The target is a putative enzyme related to lactoylglutathione lyase.

Target sequence: MTSFASVRIVTDDVDRLTAFYEHVTGLTASRPVPVFAELRTTAGTLAISSSRLTDQLYGAEVVRAADNHTVFLEFLVPDVDAEFDRLRDLEFVQEPTTMPWGNRSIVLRDPDGNLVNLFTPVTTEAALRVGLGD

Starting nanobody, numbered sequentially: EVQLVESGGGLVQAGGSLRLSCAASGFTVSNFDMGWYRQAPGKQRVVVASIFSDGDTWYPDSVKGRFTISRDNAKNTVYLQMNSLKPEDTAVYYCAKPTVGPNSVDLHWGQGTQVTVSS

Folding the sequences together gives this model.
């Protein structure tokens, strides 16, 4: 059975990126070695790895840190307006907005420029799309 | 058989210094990334210094500038020089040999050495 297990971000600064995602998600990362951290959720894992590790494993030309402009990392949160209030020290690409597809959303960039979307479904149809029912 | 034996811990006053040693057997330390970890009472083990196989080093901000990891390849030994010690540095210190894959880490630990920093 195929399942979606994780997304791995490669970075030149694991400390900085891990701190950002801990702050934004409220989760505590595991950091077993300096080159690798993980934030685990019930739906999958965000892994944060040093470019040093990727270079050792795959060679130096496979991945370039801080060069992703095409991917959103999306986090389902219970109350995105509460998250906006908690995170007001950050700069936002989009402040709380109810999108036409029924998600209330905030958008920001992590320190490497990756796009991050925190959202709460606010219509029945949107909730069903992410497995929230009834 | 991989074995790591830490030594050099003890009681020291705040502002003081200690040097920890990690004698390794069963592998050549210069071929691997090596690390020092600590576990304060009631806390999880956390990495406080790493030396990569190429000789580069890494430190968390909490100890950067105060702790220095090094190795002596002829003695197959890794060191942690700890300067400007603070009471919050009190912990059991462990040497570790990590094995890192893309999605997993497995660590070999030493027995640990106690460091106690009094005010």
């Amino acid at each position: 059975m195929t399942s979606f297990a994780s997304v791995r971000i490669v970075t030149d600064d694991v400390d900085r990126l891990t701190a950002f995602y801990e702050h934004v998600t409220g989760l505590t990362a595991s950091r077993p070695v300096p080159v690798f951290a993980e934030l685990r959720t019930t739906a999958g894992t965000l892994a944060i790895s040093s470019s040093r590790l990727t270079d050792q494993l795959y060679g130096a030309e496979v991945v370039r840190a801080a060069d992703n402009h095409t991917v959103f990392l999306e986090f389902l949160v219970p109350d995105v307006d509460a998250e906006f209030d908690r995170l007001r020290d950050l700069e936002f690409v989009q402040e709380p907005t109810t999108m036409p597809w029924g998600n209330r959303s905030i958008v920001l960039r992590d320190p490497d420029g990756n796009l991050v979307n925190l959202f709460t479904p606010v219509t029945t149809e949107a909730a069903l799309r992410v497995g929230l029912g009834d | 058989e991989v074995q790591l034996v830490e030594s050099g811990g003890g009681l020291v006053q705040a502002g003081g210094s200690l040097r920890l040693s990690c004698a390794a057997s069963g592998f050549t330390v210069s071929n691997f990334d090596m690390g020092w970890y600590r576990q304060a009472p009631g806390k999880q083990r956390v990495v406080v210094a790493s030396i990569f196989s190429d000789g580069d080093t890494w430190y968390p901000d909490s100890v950067k500038g105060r702790f220095t990891i090094s190795r002596d390849n002829a003695k197959n030994t890794v060191y942690l020089q700890m300067n400007s010690l603070k009471p919050e540095d009190t912990a059991v210190y462990y040497c570790a040999k990590p094995t890192v894959g893309p999605n997993s880490v497995d660590l070999h630990w030493g027995q640990g050495t106690q460091v106690t920093v009094s005010s």

All structures and outcomes here are computed predictions, with no experiment to confirm them.

Q: Round 1 tries V105A in the binder's CDR3 loop. The starting design has no reliable pose, so Val105's contacts are unknown. Is this expected to improve, impair or maintain binding?

A: It likely maintains binding, and the start remains the running best. The pose is still uncertain, so contacts offer no explanation.

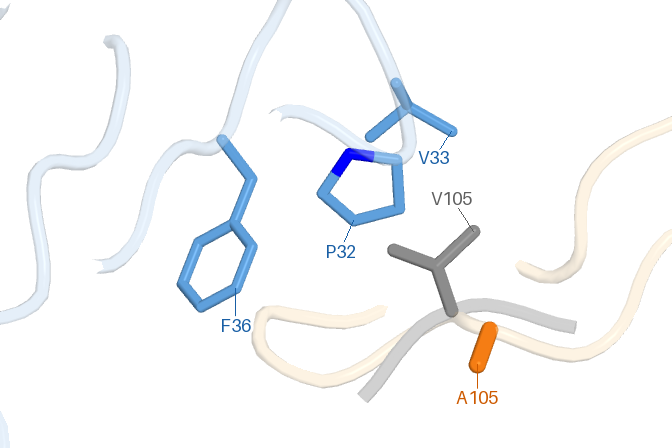
V105A is shown near target Pro32, Val33 and Phe36, with the old side chain gray, the new one orange and target residues blue. Each close-up shows one of several predicted models, with close polar atoms joined by dashes; some don't hold up in repeat predictions, and the text doesn't count them.

Q: Round 2 tries F52V in CDR2, where Phe52's partners are also unknown. Would this variant be predicted to bind better or worse than the running best?

A: Worse, in the prediction. Neither design docks convincingly, though the large ring may supply something valine cannot.

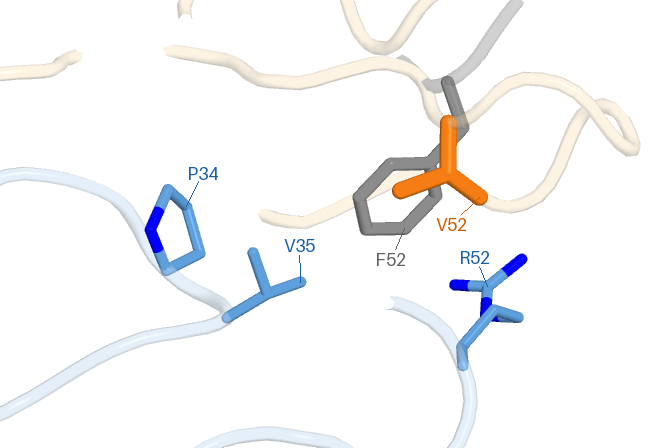
F52V is shown with target Pro34, Val35 and Arg52.

Q: For round 3, imagine F52Y/S104G, changing Phe52 and CDR3's Ser104, neither with known contacts. How would predicted affinity compare?

A: Predicted affinity is lower. The pose stays unresolved, and the effects of adding one hydroxyl and removing the serine side chain cannot be separated.

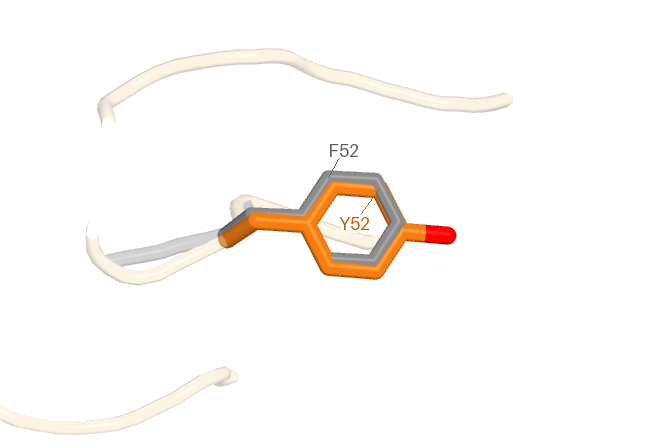
F52Y is shown with the old binder laid onto the new pose and no target residue close enough to draw.

Q: Round 4 shortens CDR3's Leu107, whose contacts are unknown. Where does L107V stand against the running best in predicted binding?

A: About level, so leucine stays. There is again no trustworthy pose to interpret.

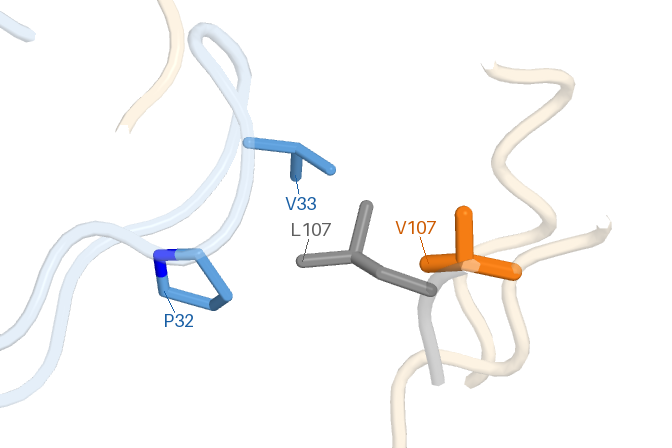
L107V is shown with target Pro32 and Val33.

Q: Round 5 puts a negative charge in place of CDR3's Asn103, which has no assigned partners. What is the verdict on N103D: tighter, looser or the same?

A: Predicted tighter, and N103D is carried forward. The binder now has a defined pose, yet Asp103 only grazes target Phe36 and Glu38. Those contacts do not explain the gain; an effect on loop shape is possible.

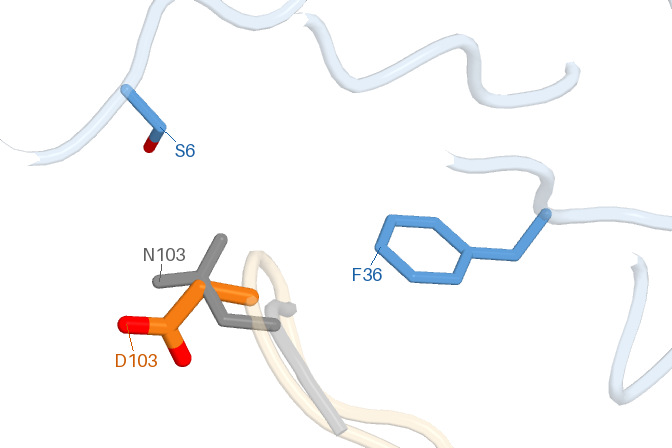
N103D is shown with target Ser6 and Phe36.

Q: Round 6 tries P102L in CDR3. Pro102 rests against target Leu57, and its backbone hydrogen-bonds to target Arg8. Is this expected to improve, impair or maintain binding?

A: It likely impairs binding. The pose becomes uncertain, suggesting that this version of the binder benefits from proline's rigidity.

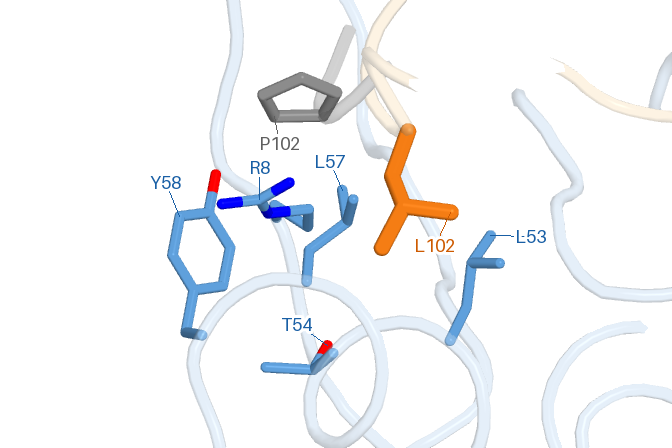
P102L is shown with target Arg8, Leu53, Leu57 and Tyr58.

Q: Round 7 tries F52Q. Binder Phe52 lies against target Val35 and Arg52. Would the variant be predicted to bind better or worse?

A: Far worse, in the prediction, with no dependable pose. Flexible, polar glutamine probably cannot replace a flat, nonpolar ring against valine and the arginine side chain.

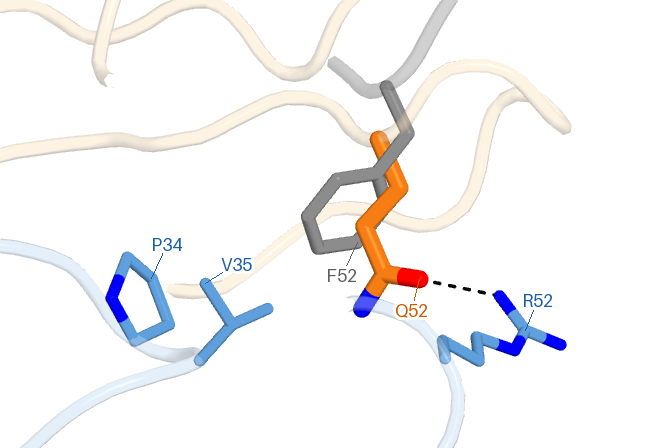
F52Q is shown with target Pro34, Val35 and Arg52.

Q: For round 8, imagine only V100K, replacing a CDR3 valine that nestles against target Val33 and Leu53. How would predicted affinity compare?

A: Predicted affinity is lower, and the binder's placement becomes unclear. A long, charged lysine is probably a poor match for these hydrophobic partners.

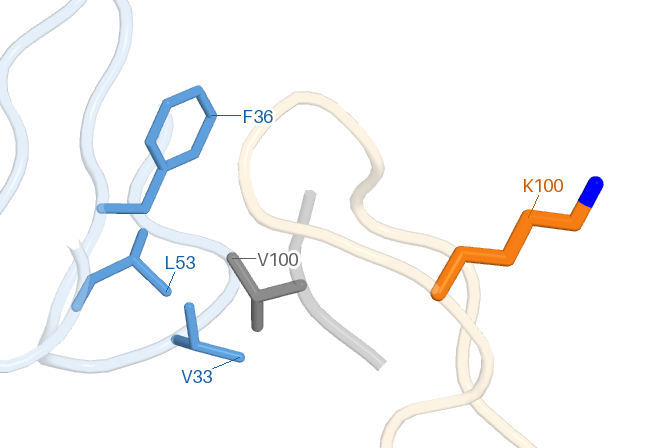
V100K is laid onto the earlier pose, beside target Val33, Phe36 and Leu53.

Q: Round 9 changes Phe52, which contacts target Val35 and Arg52, and Val100, which contacts target Val33 and Leu53. Where does F52R/V100S stand in predicted binding?

A: Far behind the running best, without a credible pose. Both mutations remove nonpolar surface, and the new arginine may repel target Arg52, but their shares of the loss are unknown.

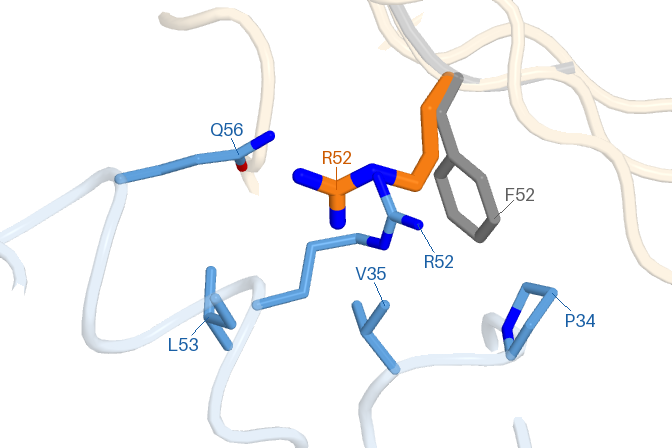
F52R is laid onto the earlier pose, beside target Pro34, Val35, Arg52, Leu53 and Gln56.

Q: Round 10 returns to Pro102, with its backbone bond to target Arg8 and contact with target Leu57. Is P102V tighter, looser or the same?

A: Predicted looser, so proline stays. As with leucine, the pose is unresolved, again suggesting that the loop needs restraint in this design.

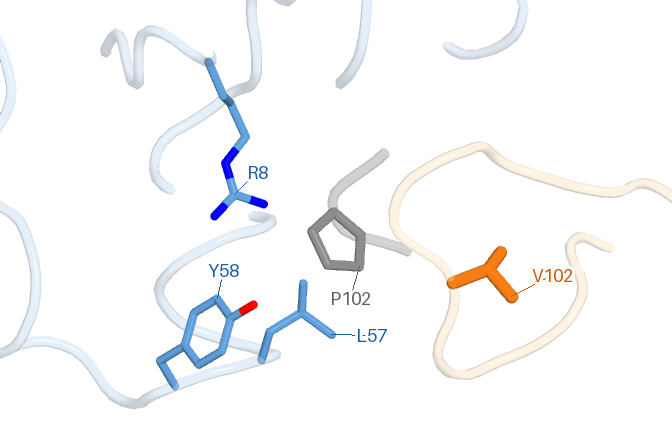
P102V is laid onto the earlier pose, beside target Arg8, Leu57 and Tyr58.

Q: Round 11 tries L107Y. Leu107 only brushes target Pro32 and Val33. Is this expected to improve, impair or maintain binding?

A: It likely improves binding, and L107Y joins N103D in the running best. Tyr107 hydrogen-bonds to the backbone of target Pro32, while binder Trp58 gains packing against target Asp15 and Arg31. Tyrosine's reach and hydroxyl may provide an anchor that settles the wider interface.

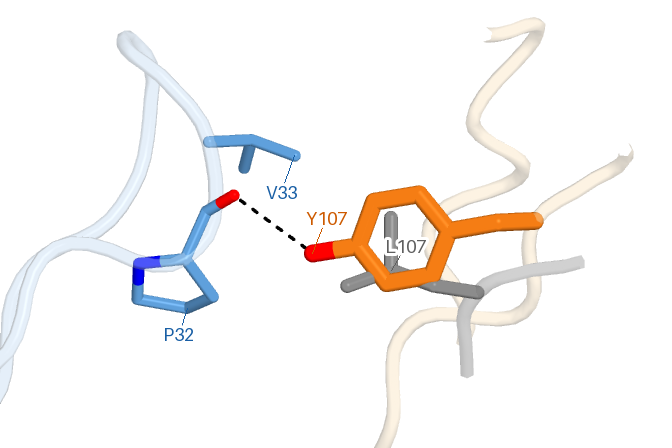
L107Y is shown with target Pro32 and Val33.

Q: Round 12 repeats F52V on this running best, where Phe52 still meets target Val35 and Arg52. Would predicted binding be better or worse?

A: Far worse, and the binder no longer docks reliably. Valine is nonpolar too, so size and shape probably matter as well as hydrophobicity.

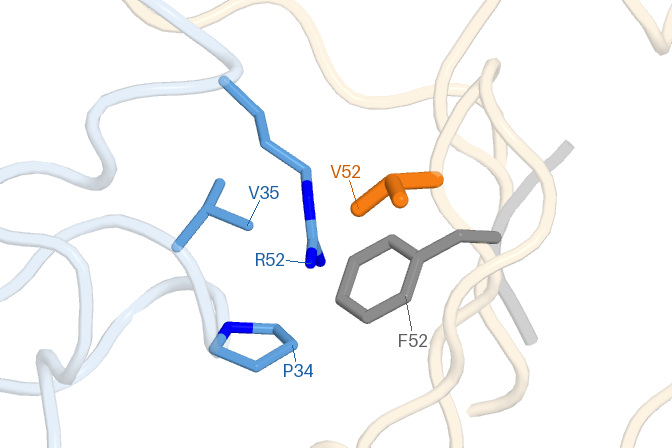
F52V is shown with target Pro34, Val35 and Arg52.

Q: For round 13, imagine F52Y alone, adding a hydroxyl to the ring that contacts target Val35 and Arg52. How would predicted affinity compare?

A: Predicted affinity is much lower, with no clear pose. An aromatic ring is apparently not enough: the hydroxyl may crowd the site or be buried without a partner.

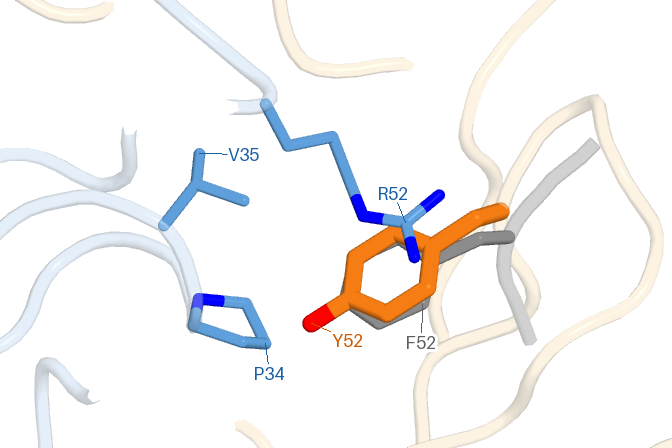
F52Y is shown with target Pro34, Val35 and Arg52.

Q: Round 14 enlarges CDR2's Ser50, which sits against target Pro34. Where does S50Y stand in predicted binding?

A: Ahead, and it becomes the running best. Tyr50 covers both target Val33 and Pro34, although binder Val47 loses its contact with that proline. The broad ring probably covers this nonpolar loop more fully than serine can.

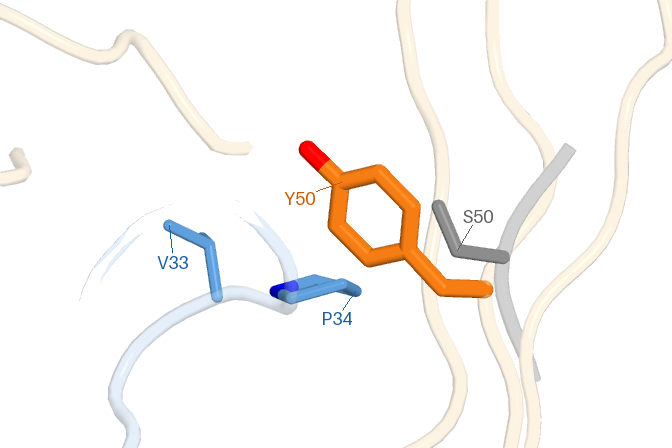
S50Y is shown with target Val33 and Pro34.

Q: Round 15 adds a side chain at CDR3's Gly101, which lightly touches target Leu53 and Leu57. What is the verdict on G101H: tighter, looser or the same?

A: Predicted about the same, so the running best keeps glycine. His101 finds no consistent target partner, which may be why the extra bulk makes little difference.

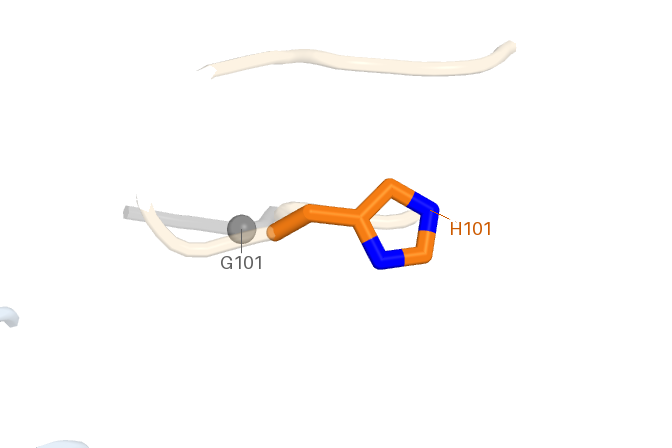
G101H is shown with no target residue close enough to draw.

Q: Round 16 repeats P102L. Pro102 still contacts target Leu57 and bonds through its backbone to target Arg8. Is this expected to improve, impair or maintain binding?

A: It likely improves binding, and P102L is kept. Leu102 preserves the backbone bond and packs against target Arg8, Leu57 and Tyr58. The same mutation lost ground in round 6; perhaps Tyr50 and Tyr107, added since, hold the binder well enough that leucine's reach outweighs proline's rigidity.

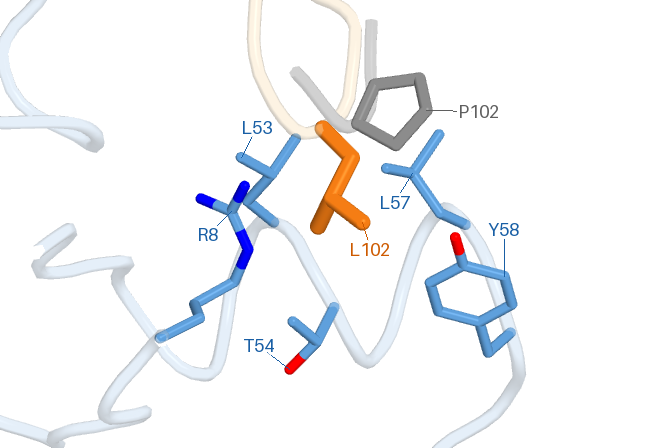
P102L is shown with target Arg8, Leu53, Leu57 and Tyr58.

Q: Round 17 tries F32Y/G101H. Binder Phe32, in CDR1, has no stable target contact, and Gly101 skims target Leu53 and Leu57. Would predicted binding be better or worse?

A: Better, and both mutations are carried forward. Tyr32 has no stable partner either, His101 only grazes target Phe36, Leu53 and Leu57, and binder Pro98 loses contact with target Val33. These contacts leave the gain unexplained. G101H was tried alone only before P102L was adopted, so neither mutation can take sole credit.

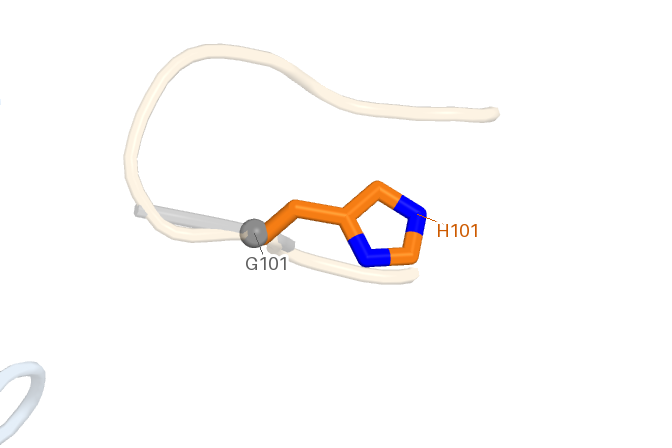
G101H is shown with no target residue near enough to include.

Q: For round 18, imagine only L102P. Leu102 lies against target Arg8, Leu57 and Tyr58, with a backbone bond to that arginine. How would predicted affinity compare?

A: Predicted affinity is lower, so leucine stays. Pro102 keeps the bond and the contacts with target Leu57 and Tyr58, and binder Pro98 regains target Val33. Packing against target Arg8 disappears, however, suggesting that it is part of leucine's advantage here.

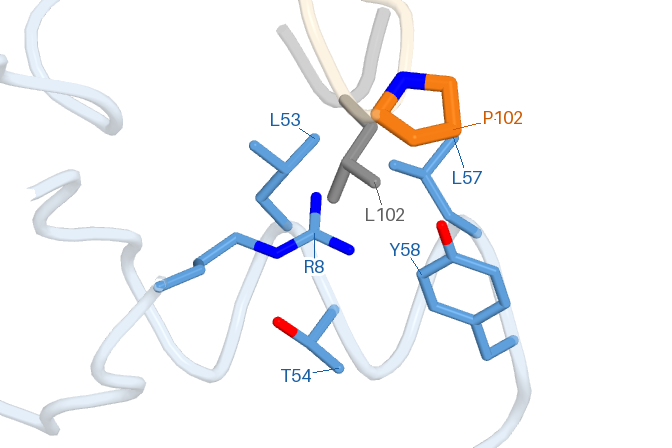
L102P is shown with target Arg8, Leu53, Leu57 and Tyr58.

The overall best design comes from round 17, carries F32Y/S50Y/G101H/P102L/N103D/L107Y, and is predicted to bind far better than the start, with a confidently modelled interface.

Final sequence: EVQLVESGGGLVQAGGSLRLSCAASGFTVSNYDMGWYRQAPGKQRVVVAYIFSDGDTWYPDSVKGRFTISRDNAKNTVYLQMNSLKPEDTAVYYCAKPTVHLDSVDYHWGQGTQVTVSS

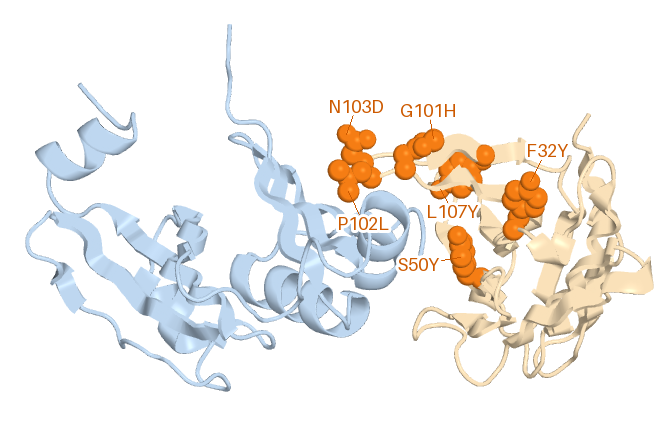
The final complex is shown with the target pale blue, the binder pale orange and side chains that differ from the start as orange spheres.

The predictions favor a binder that covers the target's nonpolar stretch from Pro32 to Phe36 and reaches the nearby helical residues. In CDR2, that means Tyr50 against target Val33 and Pro34, and Phe52 against target Pro34, Val35 and Arg52. In CDR3, it means aliphatic side chains: Val100 on target Val33, Phe36 and Leu53; Val105 on target Pro32, Val33 and Phe36; and Leu102 on target Arg8, Leu57 and Tyr58.

Polar contacts complete the modelled interface. Binder Tyr37 and Tyr107 hydrogen-bond to the backbone of target Pro32, binder Trp58 bonds to target Asp15, and binder Asp54 and Asp56 form salt bridges with target Arg52; of these, only position 107 was varied. Binder Asp103 and the Tyr32/His101 pair are also favored, for unclear reasons.

The predictions argue against replacing binder Phe52, even with tyrosine, against lysine at position 100, and against giving up Pro102 before the rest of the interface is well supported.